User: The target is a DUF503 domain-containing protein from a Planctomycetota bacterium.

Target sequence: MLIAALQLELAIPWAMSLKDKRRAVKGLKERIRHRFKASTAEVGDLDLWRSAIIGVVLVGTDARVLEGCCRKIVDYVEEFPNARLEDFALEII

Starting minibinder: SIFELFREFLRKPSSVIARAMRRVERRGGDEDELYELLKQEFSDEEFEKYKIFIRLVIKGFFANQ

Modelled complex:
Amino acid sequence: MLIAALQLELAIPWAMSLKDKRRAVKGLKERIRHRFKASTAEVGDLDLWRSAIIGVVLVGTDARVLEGCCRKIVDYVEEFPNARLEDFALEII
Amino acid sequence: SIFELFREFLRKPSSVIARAMRRVERRGGDEDELYELLKQEFSDEEFEKYKIFIRLVIKGFFANQ
């Protein structure tokens, strides 16, 4: 059993409140979960309006498959209109 | 970083987590059963420290089902 842990660092430059940020983050988390069968949670910058750190987890048996899935998630997030991907990090454990 | 905490979580209780997951999978158990099994294996301090990662791993396991 292998676990892929993907960290997404997001900017929400248009956010004028925590409510604005949380709406954008919720939308992204729901789309990732539905499209990629992954778990998601906001894990950092919780009190910041214009920044969020999202943790994403996938479980599988093949590291190459997991890396491919995580690359597709990153590509999807790069095209997401309501937040900007600033950086990401991936580790398979 | 979340990677360091996550690696620490998996390394320290890895045999317990793997065993709990296999038990729940064999019995057709749900997320609540896995959560309770893992909760019993951590101190209250450890559980609070790793709570978000425990939830992420449980959800990830059942998403793969």

Model: All structures here are computed models, and the binding outcomes are predictions drawn from them, not measurements.

User: What does Arg7Met+Leu10Lys+Leu56Phe do to the starting binder?

Model: Predicted affinity decreases, so the starting design remains the template. There, binder Arg7 forms a salt bridge with target Glu91, Leu10 rests on target Ile3 and Ile93, and Leu56 covers target Ser39, Thr40, Ala41 and Val57. The variant cannot be placed reliably. Losing the salt bridge, putting charge on a nonpolar patch or crowding the Leu56 site could each contribute.

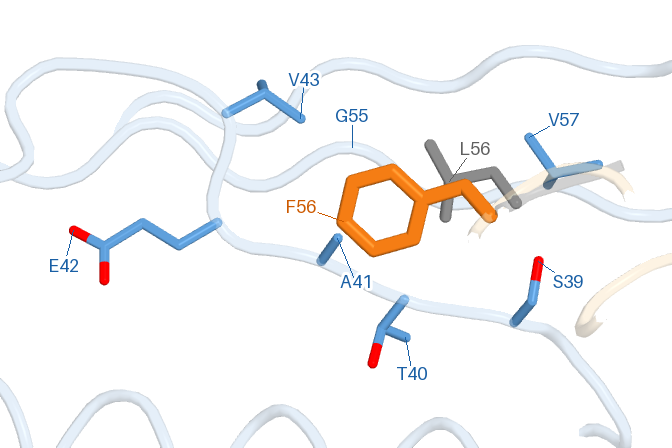
Leu56Phe overlaid on the template's pose near target Ser39, Thr40, Ala41 and Val57, with the old side chain gray, the new one orange and target residues blue. These views use one predicted model apiece and draw its polar contacts as dashes; the description keeps to bonds found in a majority of the models.

User: And Arg7His+Lys59Leu?

Model: This variant ranks worse, and its binding mode is uncertain. Binder Lys59 only grazes target Ser39 in the template, so position 7 is the likelier cause: histidine, shorter and mostly uncharged, is a poor substitute in a salt bridge with target Glu91.

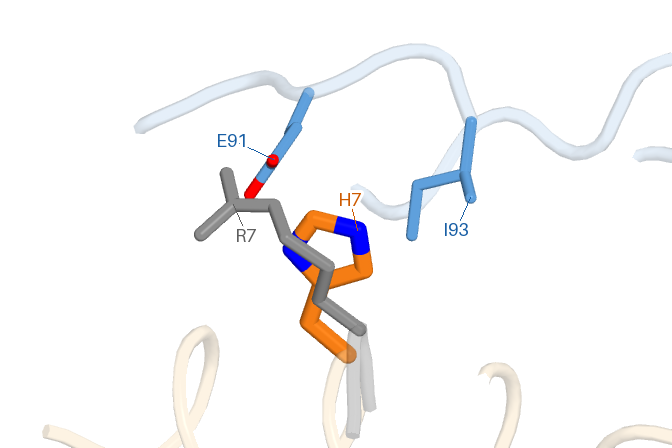
Arg7His beside target Glu91 and Ile93.

User: How does Arg11His+Arg27Glu+Ile52Val fare?

Model: It is predicted to bind better and becomes the template. In the binder's first helix, Arg11 has no consistent partner, whereas His11 lies against target Ile93, which may explain the gain. Position 27 makes no lasting contact either way. Binder Ile52 sits on target Ala41, while the smaller Val52 only brushes Ala41 and Val43.

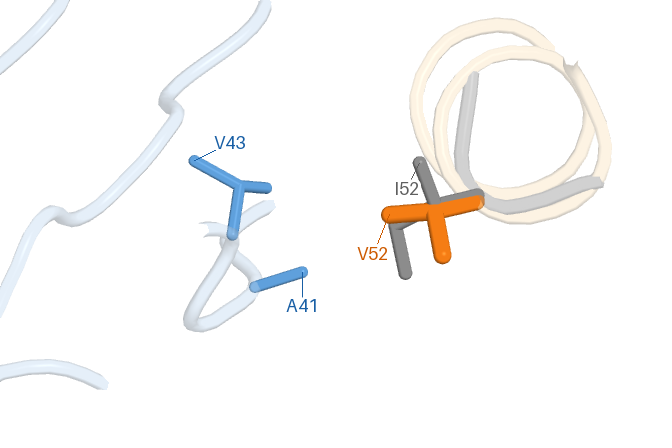
Ile52Val beside target Ala41 and Val43.

User: What about Glu25Phe+Val57Ile?

Model: The pair is predicted to be deleterious. In the template, binder Glu25 skims target Met1, and binder Val57 lightly touches target Ile3, Val57 and Val59. Both replacements add nonpolar bulk, but without a dependable model of the variant, the contacts do not explain the loss.

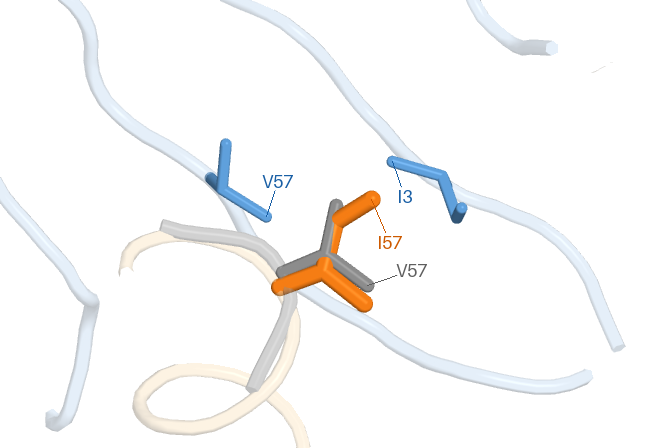
Binder Val57Ile near target Ile3 and Val57.

User: What happens with Arg7Val+Leu56Phe?

Model: Predicted affinity decreases sharply, and no clear binding mode emerges. Valine cannot pair with the charge of target Glu91 as arginine does. Binder Leu56, in the fourth helix, lies against the target's strands and makes a backbone hydrogen bond to target Ser39, so a rigid ring may fit poorly there.

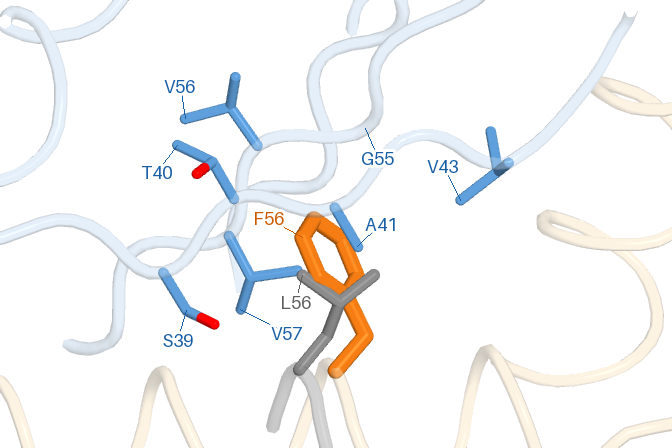
Leu56Phe among target Ser39, Thr40, Ala41, Gly55 and Val57.

User: And Arg7Lys+Glu25Tyr?

Model: It is predicted to bind worse, with its placement unresolved. Lysine keeps the positive charge but may not reproduce the way arginine's longer, flat-ended side chain meets target Glu91. The aromatic ring at binder position 25, near target Met1 in the template, could also be responsible.

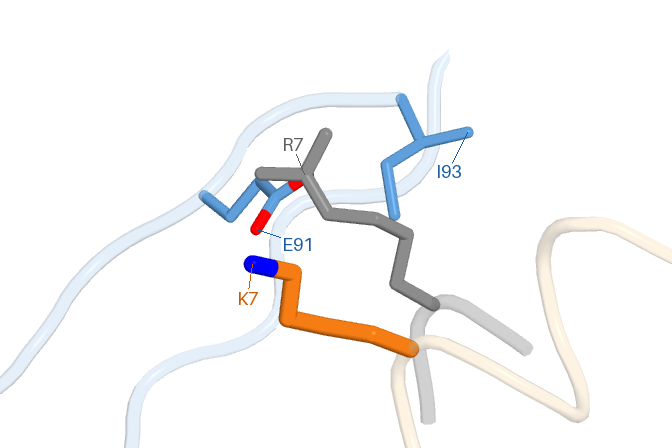
Arg7Lys beside target Glu91 and Ile93.

User: What does Ile2Thr+Phe3Trp do?

Model: Predicted affinity increases greatly, making this the new template. Binder Thr2 keeps isoleucine's contacts with target Gln7 and Val43 and adds Ile53. Binder Trp3, like phenylalanine, covers target Ala5, Gln7, Ala89, Leu90 and Glu91, and it gains a backbone hydrogen bond with Gln7. The broader ring plausibly suits the space above the small alanines, although neither replacement is tested alone.

Elsewhere, binder His11 gains a hydrogen bond to target Glu91, Met21 reaches target Ile3 and Val52 settles on target Val43, while Leu10 leaves target Ile3.

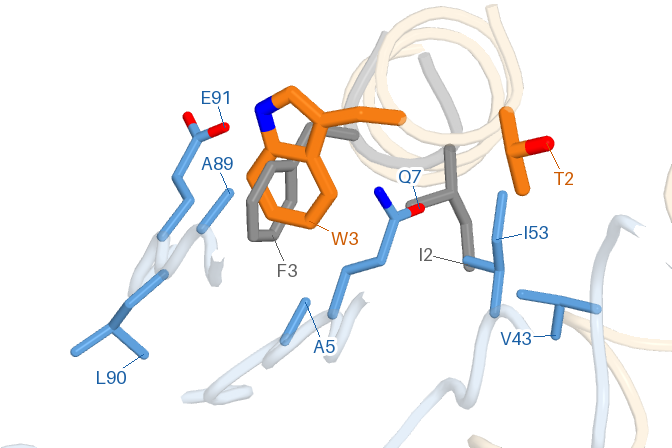
Ile2Thr+Phe3Trp with target Ala5, Gln7, Val43, Ile53, Ala89, Leu90 and Glu91.

User: How about His11Val+Lys59Gln?

Model: This ranks worse. Valine cannot make histidine's hydrogen bond to target Glu91 and hardly reaches target Ile93. Binder Gln59 stays marginal, near target Ser39 and Thr40. The losses at position 11 probably outweigh a new contact between binder Val57 and target Ile3.

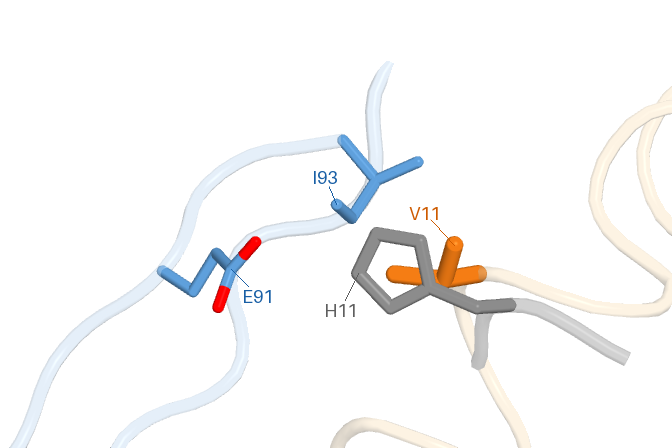
His11Val beside target Glu91 and Ile93.

User: What is predicted for Phe6Arg+His11Tyr?

Model: It is predicted to bind far worse, and the modeled complex is unreliable. Binder Phe6 normally covers target Ala5 and Val57, a nonpolar surface where burying arginine's charge is likely costly. Tyrosine may also disturb the hydrogen bond from binder position 11 to target Glu91.

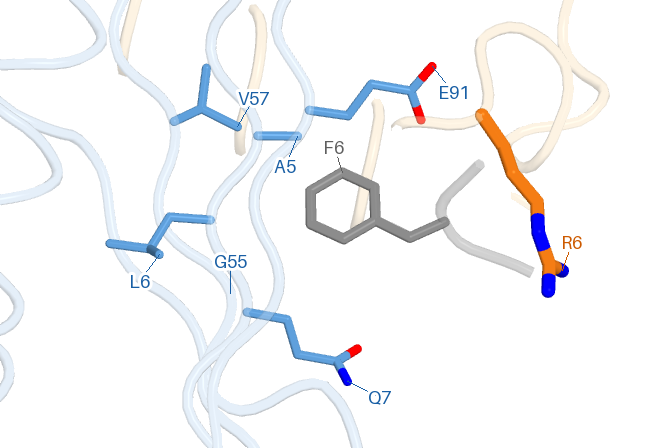
Phe6Arg overlaid on the template's pose near target Ala5, Gln7 and Val57.

User: And Leu10Ala+Glu25Ala+Leu56Lys?

Model: The combination ranks far worse and finds no convincing position on the target. The alanines shorten side chains that meet target Ile93 and, faintly, Met1. Lysine puts a charge where binder Leu56 nestles against target Ala41, Gly55 and Val57. Poorer hydrophobic packing is a reasonable inference.

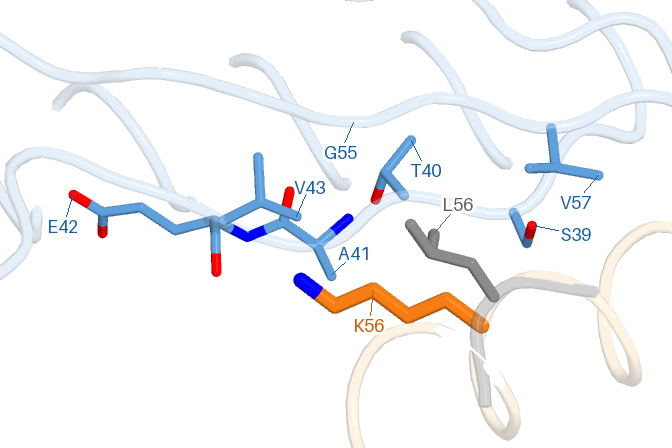
Leu56Lys overlaid on the template's pose near target Ser39, Ala41, Gly55 and Val57.

User: What comes of Glu25Lys+Asn64Ser?

Model: The pair is predicted to be beneficial, and both replacements enter the template. Binder Lys25 only skims target Met1, as glutamate does. Binder Asn64 hydrogen-bonds to the backbone of target Lys37 and Val59, whereas Ser64 simply rests against Val59. These contacts do not account for the improvement.

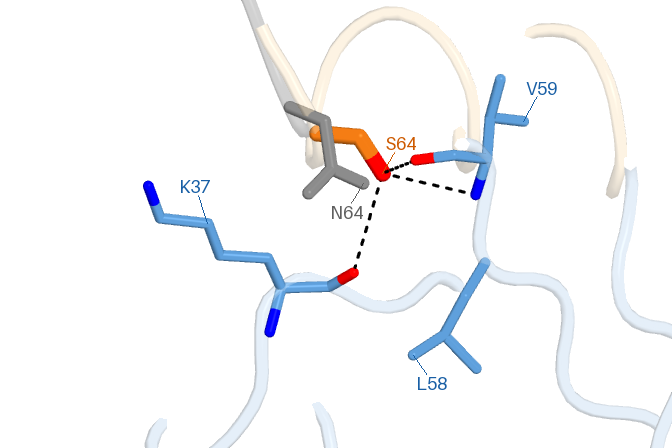
Asn64Ser beside target Lys37, Leu58 and Val59.

User: How does Ser15Arg+Tyr50Phe+Phe62Ala compare?

Model: It ranks far worse, with no trustworthy arrangement of the complex. None of these binder positions steadily touches the target in the template, so direct contacts offer no explanation. An effect on the binder's own fold is possible.

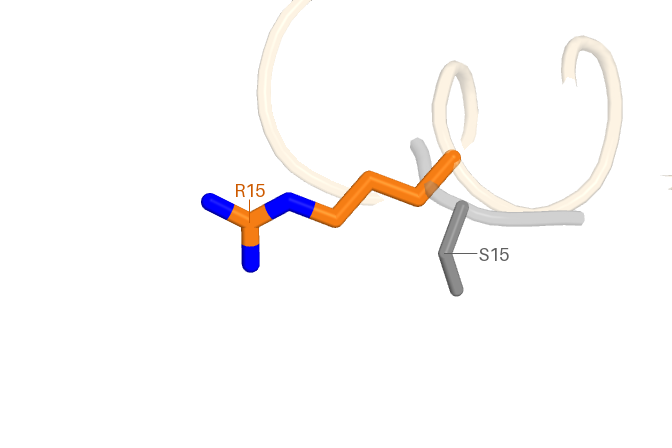
Ser15Arg overlaid on the template's pose, with no target residue close enough to draw.

User: What about Leu56Asn+Ser64Leu?

Model: Predicted affinity decreases steeply, and the variant's contacts are uncertain. Polar asparagine probably cannot replace binder Leu56 across target Ala41, Gly55 and Val57. Leucine also adds bulk where binder Ser64 meets target Val59, so the cause may be shared.

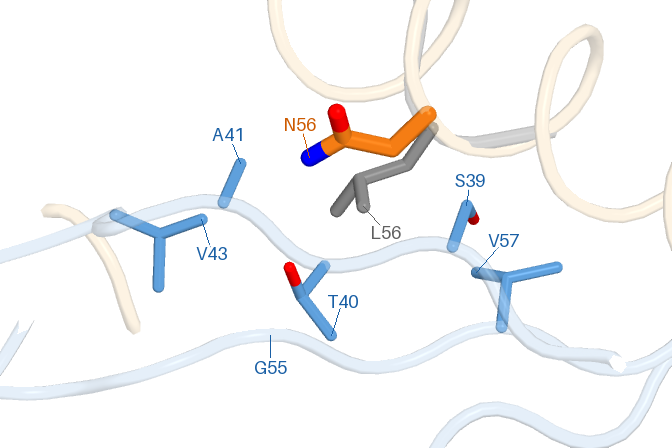
Leu56Asn overlaid on the template's pose near target Ser39, Ala41, Gly55 and Val57.

User: And Ser14Ala+Ile17Leu+Val24Ala?

Model: This variant is predicted to bind worse. In the binder's second helix, positions 14 and 24 have no stable target contact before or after. Ile17 presses on target Ile3, but Leu17 only brushes target Met1 and Ile3. Binder Met21 also loses target Ile3 and Val59, although binder Val57 gains target Ile3. Side-chain shape may therefore matter at position 17.

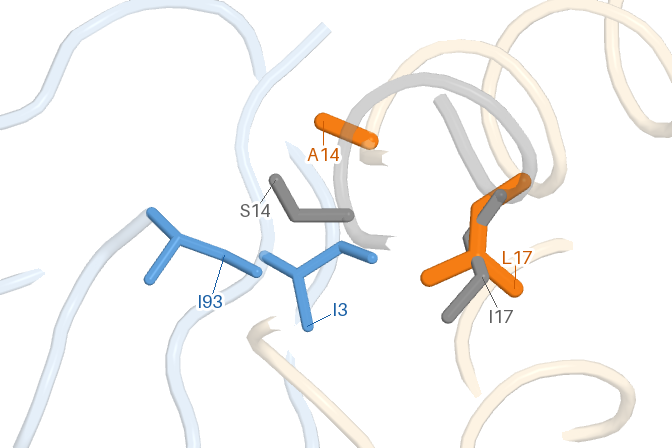
Ser14Ala+Ile17Leu near target Ile3 and Ile93.

User: What does Thr2Ala+Leu10Met do?

Model: It is predicted to be strongly deleterious. Binder Ala2 keeps target Val43 but loses Gln7 and Ile53, while Met10 reaches target Ile3 as well as Ile93. Binder Arg7, Ile17 and Val52 lose their packing against target Glu91, Ile3 and Val43, respectively. Alanine may be too small, or methionine may shift how the helices sit.

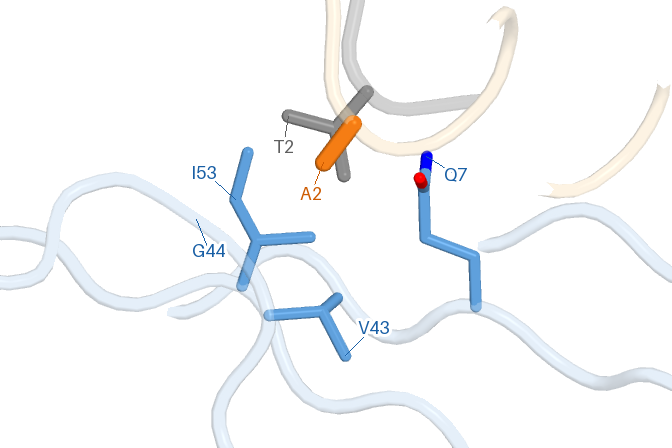
Thr2Ala near target Gln7, Val43, Gly44 and Ile53.

User: How does His11Leu+Gly60Ala fare?

Model: It ranks far worse. Binder Leu11 loses histidine's hydrogen bond and packing with target Glu91. Binder Gly60 makes a backbone hydrogen bond to target Ser39, whereas Ala60 instead touches target Val57 and Leu58, suggesting that the added methyl alters the helix's approach.

Farther away, binder Thr2 trades target Gln7 and Ile53 for a hydrogen bond to the backbone of target Val43. Binder Arg7 loses packing with target Glu91, and binder Val57 gains target Ile3.

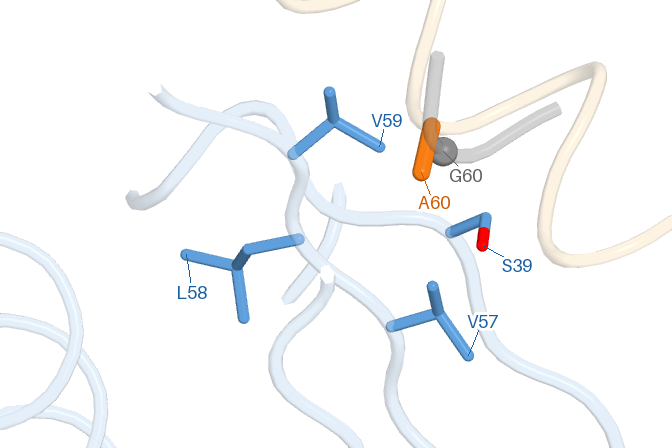
Gly60Ala near target Ser39, Val57, Leu58 and Val59.

User: And Phe6Asp+Ile17Ala+Lys59Arg?

Model: Predicted affinity decreases greatly, with no well-defined complex. Aspartate brings charge to where binder Phe6 covers target Ala5 and Val57, likely a mismatch just as arginine seems to be. Alanine trims the side chain that reaches target Ile3. Binder position 59, only grazing target Ser39 in the template, may matter less.

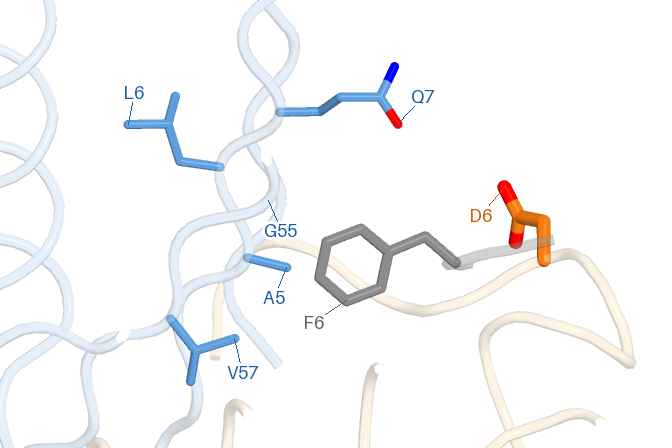
Phe6Asp overlaid on the template's pose near target Ala5, Gln7 and Val57.

User: Which design is best overall?

Model: The template carrying Ile2Thr+Phe3Trp+Arg11His+Glu25Lys+Arg27Glu+Ile52Val+Asn64Ser. It ranks far better than the start, and its interface is predicted with confidence.

Final sequence: STWELFREFLHKPSSVIARAMRRVKREGGDEDELYELLKQEFSDEEFEKYKVFIRLVIKGFFASQ

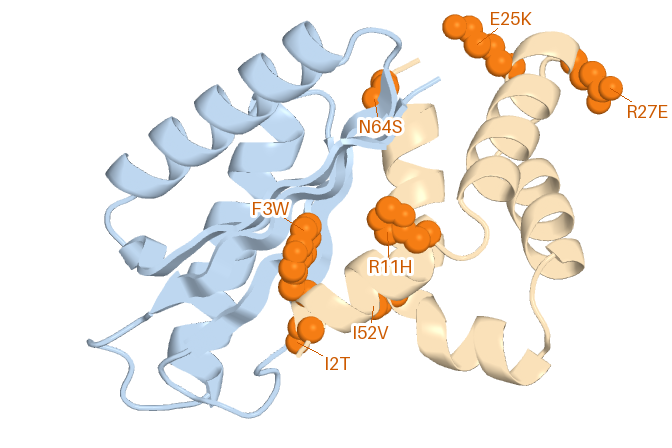
The final complex, with the target pale blue, the binder pale orange and side chains that differ from the start as orange spheres.

User: What does this target want from a binder?

Model: The predictions favor helices that cover the target's largely nonpolar strands with closely fitting side chains. On the binder's first helix, that means Thr2 against target Gln7, Val43 and Ile53, together with a broad aromatic Trp3 over target Ala5 and Ala89. Hydrophobic Phe6 and Leu10 cover target Ala5, Val57 and Ile93, while Arg7 and His11 offer target Glu91 a salt bridge and a hydrogen bond.

On the binder's second helix, nonpolar Ile17 and Met21 meet target Ile3. On the fourth, Val52 and Phe53 meet target Val43, Leu56 spans the surface around target Ala41 and Gly55, tiny Gly60 makes a backbone hydrogen bond to target Ser39, and Phe61 and Ser64 rest on target Val59.

The predictions disfavor variants with charge at binder position 6, an aromatic or polar residue at 56, alanine at 2 or 60, an aliphatic residue at 11, or replacements of Arg7, Leu10 or Ile17. Because every variant combines replacements, each of these preferences is an inference.